The binder in this study is a nanobody that covers a mostly helical patch on the damage-inducible protein DinB from Cyanobacteriota. Acidic and amide side chains surround exposed valines there, and a short loop adds a tyrosine and a leucine.

Target sequence: MITPIFLETMALYNKWQNENLFAICDELDDYQLHLSRGMFFDSILKTLNHIISVDEAIHSFIHTKNPPKLDLTFVPYPSYGELKSARSEFDENLVVESQVYLQNWLDEVFEFWSAKLNRNRKVPRSFYYVQMFNHQTHHRSQITTELHKMGIDYGNTDLPYNPYYEF

Starting nanobody: QVQLVESGGGLVQAGGSLRLSCAASGFKNDIILSRWYRQAPGKEREWVAAIRNDGGRTYYADSVKGRFTISRDNAKNTVYLQMNSLKPEDTAVYYCNVREASSDGGYEDYWGQGTQVTVSA

A model of the two together, with the target as the first chain:
């Protein structure tokens, strides 16, 4: 059972990790942000855009059950300044969201057709929140790998050290 | 003893307004988040609005955006919900909830007993 406390914990973790990552990206120039690095989404900037593009799509589905069509090549925020602002706003809103919804919101079952499995699947709304968290962590690790290759210390990623975590 | 007392509910015609109050007392620590929820007959409790104490930023469920306004009066330790342009689907028992900071760095949530709002067609 995915609880509101777990949702809040992960929303705060993602905010912390994104703040750390963007603090580093603030020190990168446009050339470094756009440089083709052989990453799955090519560059650091495109990878950051992919993360928030999927975040927005999943969030829309969580609230409407009608997800927008996702174009994996779409770059919603080609300006770094706009991207940073969008990232910060999304993370803050997700933290508040995690602090207001009750267990029944998380437990509501969504049903969708899976072409891969050739059947309907039923999963709770909470699975889409967790997918959002997992997806962010997955792609942040692609960026921190590039930062490591550049000789840049990307800081601590371990959940127990989250300064926003107050149990 | 922590107490939350909601008031201001009642019967109102569609298109009308009501102002709910939630008077908080007995807290030992800071209130960091105040929220309103509602529960219509036969439905589960749902979130309506929230206000943070640090900067007063407000948040609303989509169903009430533009119609409801949450606010607080720190001197009276009271949270308000101004409900305008009321619709029959707003009929519910409205509950106040506050989150108190814990001295150990955690949180505690407290609920009021609720106040009935009935919106006639």
């Amino acid at each position: 059972m995915i609880t509101p406390i777990f949702l809040e914990t992960m929303a705060l973790y993602n905010k912390w990790q994104n703040e750390n990552l963007f603090a580093i990206c603030d020190e990168l120039d446009d050339y470094q942000l756009h440089l083709s690095r052989g990453m799955f989404f090519d560059s650091i900037l495109k990878t950051l855009n992919h993360i928030i593009s999927v975040d927005e799509a999943i969030h829309s589905f969580i609230h409407t059950k009608n997800p927008p069509k996702l174009d994996l090549t779409f770059v919603p925020y080609p300006s770094y300044g706009e991207l940073k602002s969008a990232r910060s706003e999304f993370d803050e809103n997700l933290v508040v969201e995690s602090q207001v919804y009750l267990q029944n919101w998380l437990d509501e079952v969504f049903e969708f057709w899976s072409a891969k499995l050739n059947r309907n699947r039923k999963v709770p709304r909470s699975f889409y929140y967790v997918q959002m968290f997992n997806h962010q962590t997955h792609h942040r690790s692609q960026i921190t790998t590039e930062l490591h290759k550049m000789g840049i210390d990307y800081g601590n990623t371990d959940l127990p050290y989250n300064p926003y975590y107050e149990f | 003893q922590v107490q939350l007392v909601e008031s201001g509910g009642g019967l109102v015609q569609a298109g009308g307004s009501l102002r709910l109050s939630c008077a908080a007392s007995g807290f030992k620590n800071d209130i960091i988040l105040s929220r309103w929820y509602r529960q219509a007959p036969g439905k589960e409790r749902e979130w309506v609005a929230a206000i943070r104490n640090d900067g007063g930023r407000t948040y609303y469920a989509d169903s009430v955006k533009g119609r409801f306004t949450i606010s607080r009066d720190n001197a009276k330790n009271t949270v308000y919900l101004q409900m305008n342009s009321l619709k029959p689907e707003d009929t519910a028992v409205y509950y106040c909830n506050v989150r108190e900071a814990s001295s150990d760095g955690g949180y505690e949530d407290y609920w009021g007993q609720g106040t009935q709002v009935t919106v006639s067609a």

Numbering is sequential along each chain and follows no antibody scheme. Every structure, and every gain, loss or tie reported here, is a computational estimate rather than a measurement.

At the start, the binder's framework residues Tyr37, Glu44, Arg45 and Trp47 cover the target from Val100 to Asn104. Its three variable loops, CDR1 to CDR3, reach the target's Glu8 and the helix from Glu89 to Val100. Each step swaps binder residues in the baseline, meaning the best design so far.

## Step 1: Positions 57, 59, 99 and 107

With histidine in place of Arg57, phenylalanine in place of Tyr59, phenylalanine in place of Arg99 and isoleucine in place of Tyr107, the complex is predicted to form far less readily. No reliable pose emerges. The binder's Arg57 and Arg99 had formed salt bridges with the target's Glu89 and Glu8, so lost charge pairing is a plausible cause, though no swap is isolated.

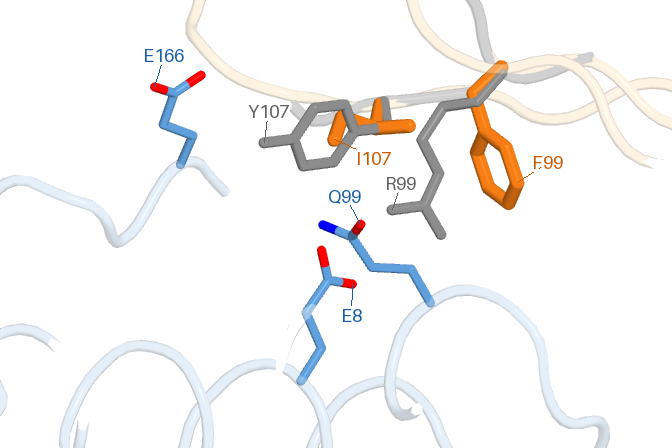
Isoleucine in place of Tyr107 and phenylalanine in place of Arg99, overlaid on the earlier pose near target Glu8, Gln99 and Glu166, with old side chains gray, new ones orange and target residues blue. The close-ups each come from a single predicted structure, whose polar contacts are dashed; some don't hold up in repeat predictions, and the text doesn't count them.

## Step 2: Positions 35, 50, 99 and 105

Glutamine in place of Arg35, leucine in place of Ala50, lysine in place of Arg99 and isoleucine in place of Gly105 raise a flag: possible large loss of predicted affinity. The modelling cannot place this variant with confidence. The binder's Arg35 had hydrogen-bonded to the backbone of the target's Gln99 and rested against Val100. Glutamine may be too short for that job, and the added bulk at 50 and 105 may also interfere.

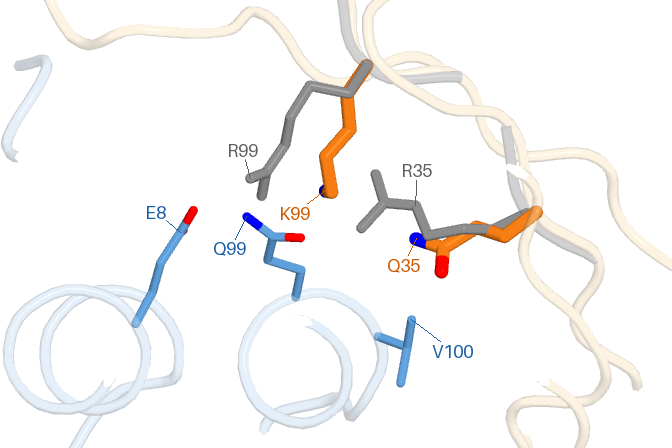
Glutamine in place of Arg35 and lysine in place of Arg99, overlaid on the earlier pose near target Glu8, Gln99 and Val100.

## Step 3: Position 30

Next comes serine in place of Asp30, and this binder is predicted to bind far more weakly than the baseline. Neither side chain keeps a lasting contact from this CDR1 position. Elsewhere, the binder's Arg57 loses its salt bridge to the target's Glu89, but the contacts do not explain why.

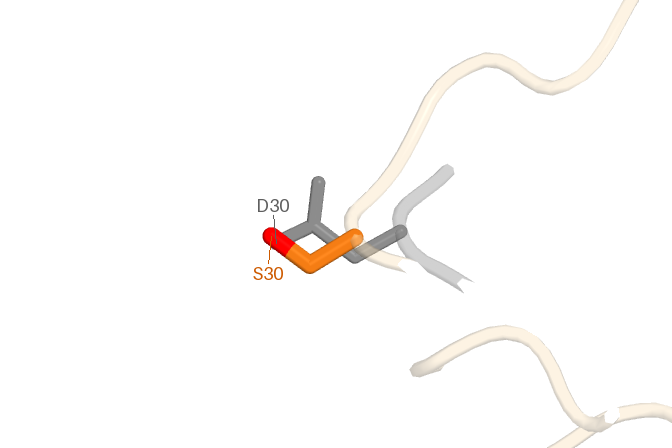
Serine in place of Asp30, with no target residue near enough to draw.

## Step 4: Position 104

What serine in place of Asp104 produces is essentially unaltered predicted binding. Aspartate grazes the target's Phe167, and serine grazes Glu166 as well. The binder's Gly106 gains a backbone hydrogen bond to Glu166, and its Tyr107 settles against the target's Tyr165. These contacts with the target's tail apparently add little, and the swap is not kept.

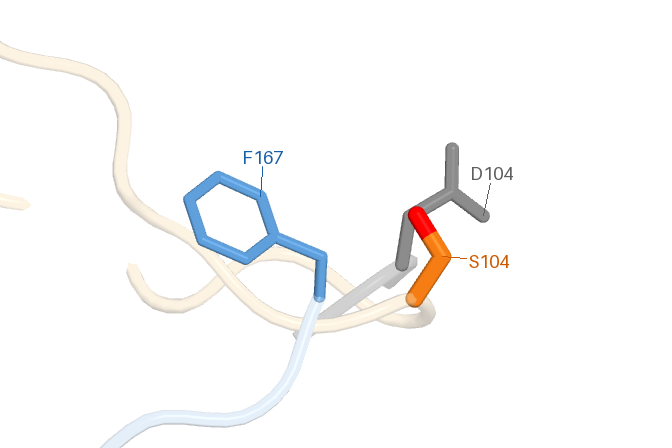
Serine in place of Asp104, beside target Phe167.

## Step 5: Position 59

With leucine in place of Tyr59, the complex is predicted to form less readily. Leucine preserves this CDR2 position's contact with the target's Val96 and also meets Glu97. A broad ring with a polar tip may suit a valine among acidic neighbours better than a purely greasy side chain does.

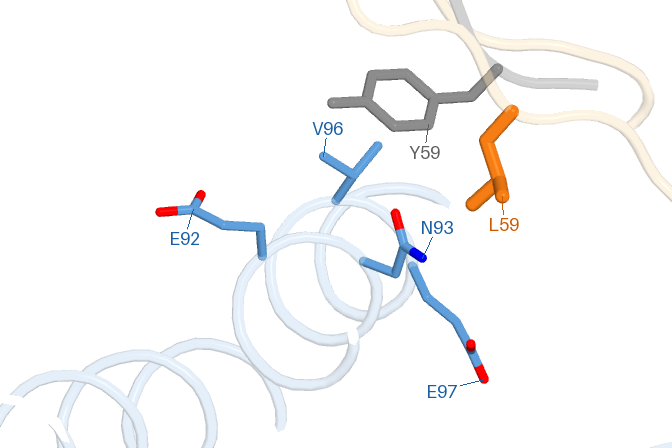
Leucine in place of Tyr59, with target Glu92, Asn93, Val96 and Glu97.

## Step 6: Position 59

Glycine in place of Tyr59 flags a possible large drop in predicted affinity. No dependable pose is found. Glycine has no side chain to cover the target's Val96, and it may also loosen the binder's backbone.

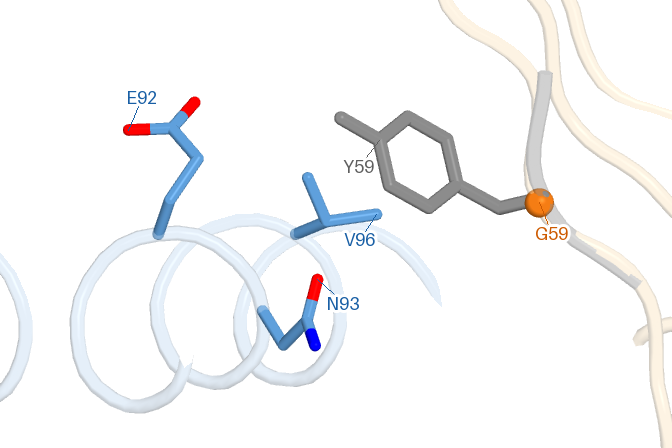
Glycine in place of Tyr59, overlaid on the earlier pose near target Glu92, Asn93 and Val96.

## Step 7: Positions 33 and 107

We evaluate methionine in place of Leu33 with lysine in place of Tyr107. This binder is predicted to bind more strongly than the baseline. In CDR1, leucine only brushed the target's Gln99, whereas the longer methionine lies against it. In CDR3, lysine turns a glancing contact with the target's Glu8 into a salt bridge. Either could account for the gain, and both enter the baseline.

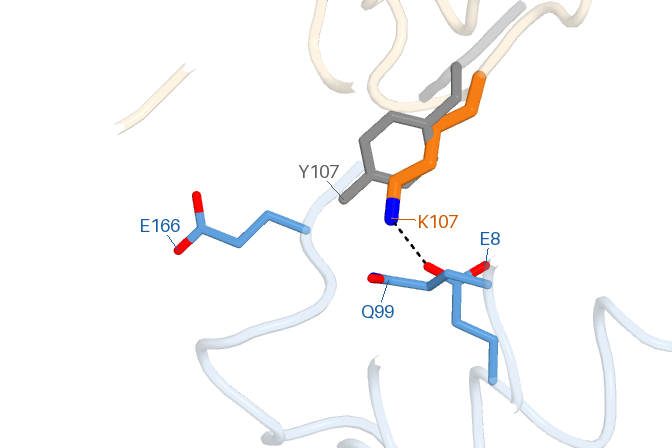
Lysine in place of Tyr107, with target Glu8, Gln99 and Glu166.

## Step 8: Positions 52 and 99

What glutamate in place of Arg52 and threonine in place of Arg99 produce is weaker predicted binding. In the current baseline, these arginines pair with the target's Glu92 and Glu8 respectively. Glutamate merely skims the target's Val96, and threonine holds no contact. The lost salt bridges, and an acid brought near an acidic surface, are likely contributors.

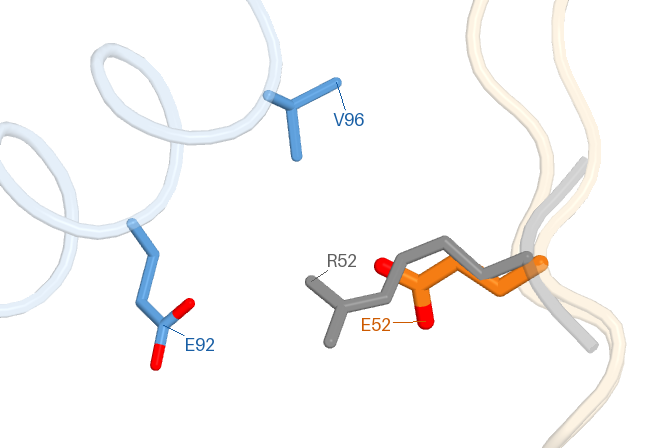
Glutamate in place of Arg52, with target Glu92 and Val96.

## Step 9: Positions 35, 59, 105 and 107

With methionine in place of Arg35, glutamate in place of Tyr59, asparagine in place of Gly105 and arginine in place of Lys107, the modelled complex forms far less readily. Methionine still meets the target's Val100 but drops the hydrogen bond to the Gln99 backbone. The binder's Arg99 takes up that backbone and abandons the target's Glu8, while its Tyr37 loses its packing against Val100.

Glutamate still touches the target's Val96, arginine keeps the bridge from 107 to Glu8, and asparagine gains contact with Phe167. The disturbance around Val100 may outweigh all this, but blame cannot be assigned.

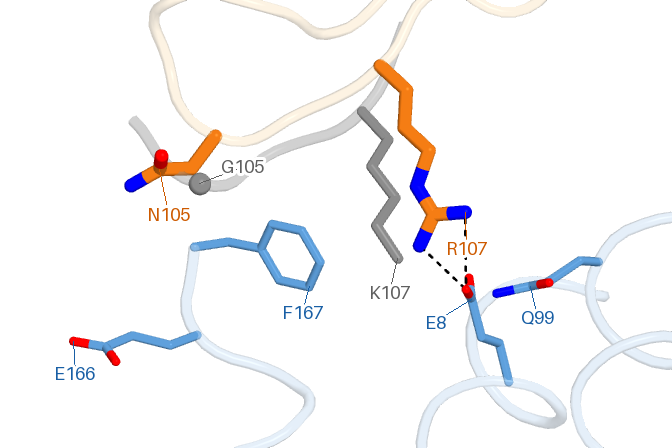
Arginine in place of Lys107 and asparagine in place of Gly105, with target Glu8, Gln99, Glu166 and Phe167.

## Step 10: Position 59

The flag on lysine in place of Tyr59 is a possible large loss of predicted affinity. Lysine still lies against the target's Val96 and gains no salt bridge from the nearby acids. The contacts alone do not explain the drop, though a flexible chain may cover valine less well than a ring.

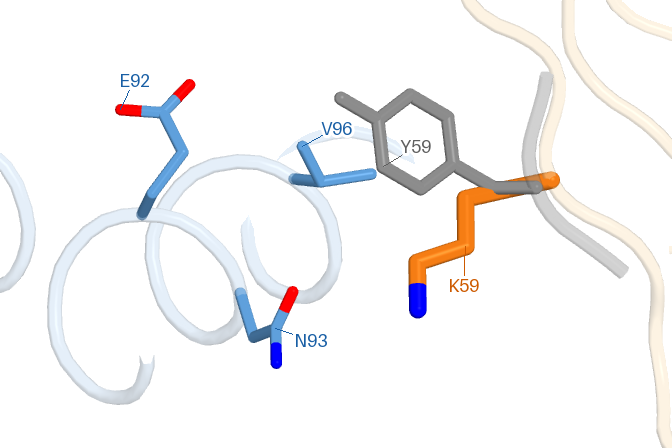
Lysine in place of Tyr59, with target Glu92, Asn93 and Val96.

## Step 11: Positions 35 and 52

Here we evaluate histidine in place of Arg35 and asparagine in place of Arg52. This binder is expected to bind far more weakly than the baseline, and its pose is uncertain. The arginines had reached the target's Gln99 backbone and Glu92 respectively, and the shorter replacements may be unable to span those distances.

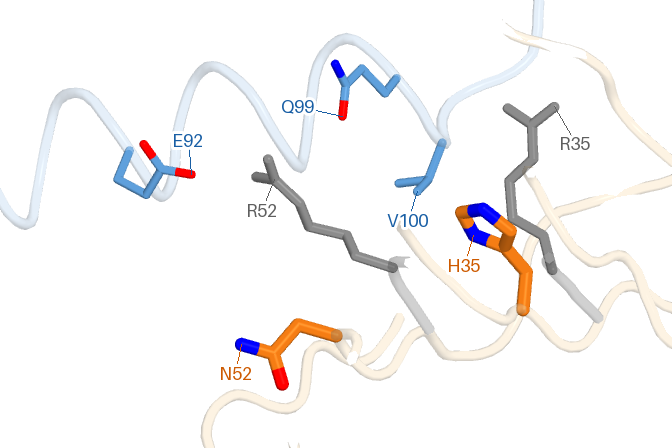
Histidine in place of Arg35 and asparagine in place of Arg52, with target Glu92, Gln99 and Val100.

## Step 12: Positions 33, 35, 104 and 105

What glutamine in place of both Met33 and Arg35, valine in place of Asp104 and asparagine in place of Gly105 produce is much weaker predicted binding. No trustworthy pose results. The old CDR3 residues only skimmed the target's tail, whereas the CDR1 pair lay against its Gln99 and Val100. That makes the CDR1 swaps the likelier cause.

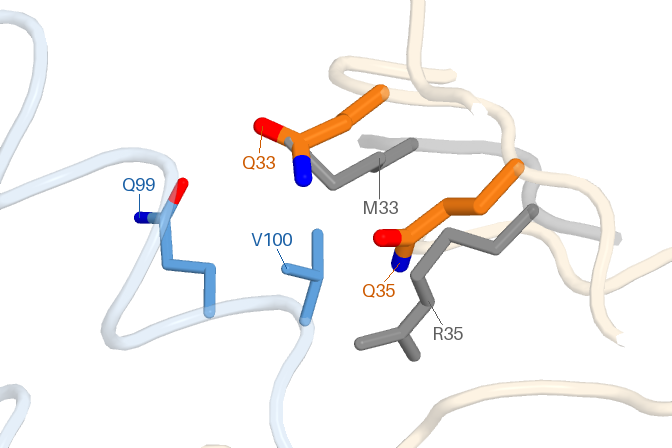
Glutamine in place of both Arg35 and Met33, with target Gln99 and Val100.

## Step 13: Position 52

With tyrosine in place of Arg52, the complex is predicted to form more readily. The salt bridge to the target's Glu92 goes, but tyrosine lies across Val96 and Gln99 and hydrogen-bonds to Gln99. Covering the helix while satisfying a polar group seems worth more here than the charge pair. Tyr52 joins the baseline.

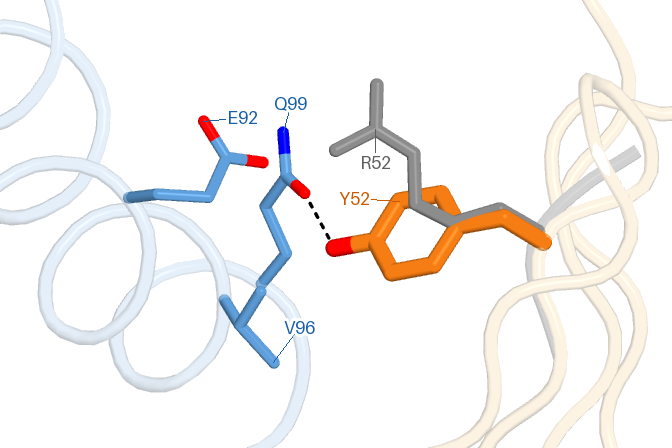
Tyrosine in place of Arg52, with target Glu92, Val96 and Gln99.

## Step 14: Position 33

Glutamate in place of Met33 flags a possible large fall in predicted affinity. The variant finds no convincing pose. Methionine had offered the target's Gln99 an uncharged surface, and a carboxylate is probably costly to shield from water in that space.

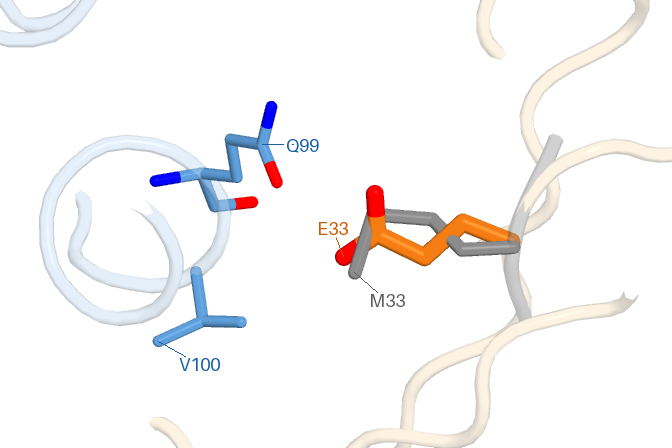
Glutamate in place of Met33, overlaid on the earlier pose near target Gln99 and Val100.

## Step 15: Positions 52, 57, 59 and 106

We evaluate valine in place of Tyr52, glutamine in place of Arg57, aspartate in place of Tyr59 and serine in place of Gly106. This binder is predicted to bind far more weakly than the baseline, and in a different pose.

Valine now meets the target's Val100 and Leu102, glutamine meets Trp105, and aspartate lies against Leu102 and Asn104, bonding to the latter's backbone. Position 106 trades a backbone hydrogen bond with the target's Phe167 for a faint touch on Gln99. Removing both tyrosines from the target's Val96 may be what lets the binder shift.

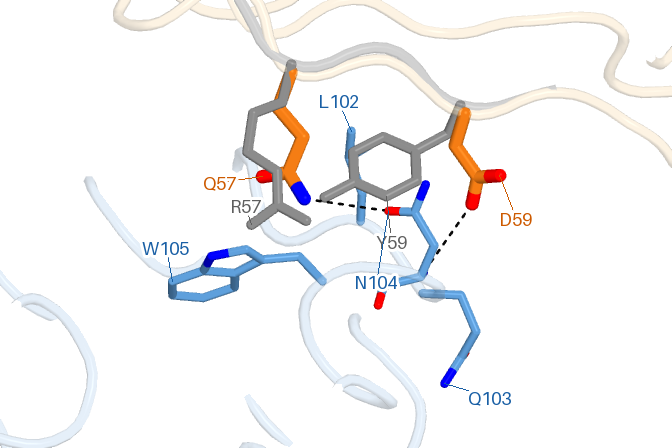
Aspartate in place of Tyr59 and glutamine in place of Arg57, with the old binder overlaid on the new pose near target Leu102, Gln103, Asn104 and Trp105.

## Step 16: Positions 30, 55, 57 and 104

What serine in place of Asp30, asparagine in place of Gly55, lysine in place of Arg57 and serine in place of Asp104 produce is tighter predicted binding. By now Arg57 only grazes the target's Glu92, and lysine makes a salt bridge there. The other new residues hold no lasting contact.

The bridge is a plausible explanation, but it is not isolated. Note that Ser30 alone gave a large predicted loss in step 3, so context may matter. All four swaps are kept.

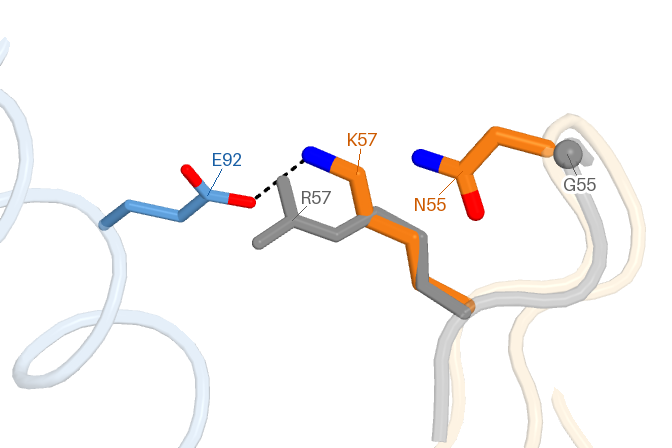
Lysine in place of Arg57 and asparagine in place of Gly55, with target Glu92.

## What the target asks of a binder

The best design combines the swaps of steps 7, 13 and 16. It is predicted to bind far better than the starting nanobody, with a confidently modelled interface.

Final nanobody: QVQLVESGGGLVQAGGSLRLSCAASGFKNSIIMSRWYRQAPGKEREWVAAIYNDNGKTYYADSVKGRFTISRDNAKNTVYLQMNSLKPEDTAVYYCNVREASSSGGKEDYWGQGTQVTVSA

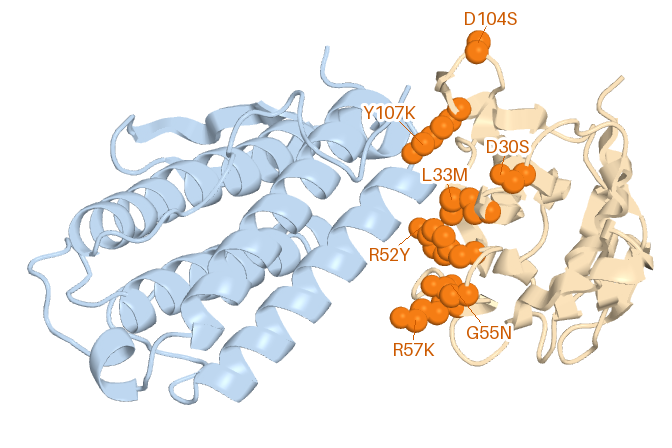
The whole final complex, with the target pale blue, the binder pale orange and the side chains that differ from the start as orange spheres.

The predictions favor close cover of the target's Val96, Gln99 and Val100. Tyrosines at binder positions 52 and 59 lie on Val96 and, in the final model, hydrogen-bond to Gln99 and Glu92 respectively. Position 33 suits an uncharged chain such as methionine against Gln99. Position 35 appears to need arginine's reach to the Gln99 backbone, although it is never changed alone.

Around that centre, the predictions favor long, positive side chains facing the target's acids: the binder's Lys57 at Glu92, and its Arg99 and Lys107 at Glu8. The framework residues Tyr37, Glu44, Arg45, Trp47 and Trp111 hold the target from Val100 to Asn104, though no swap tests them.

The predictions argue against glutamate at binder position 33, against replacing Tyr59 and, less directly, against shortening Arg35 or Arg99. They give little reason to chase contacts with the target's tail, and they favor positive charge only where it finds a partner without displacing a well-fitted ring.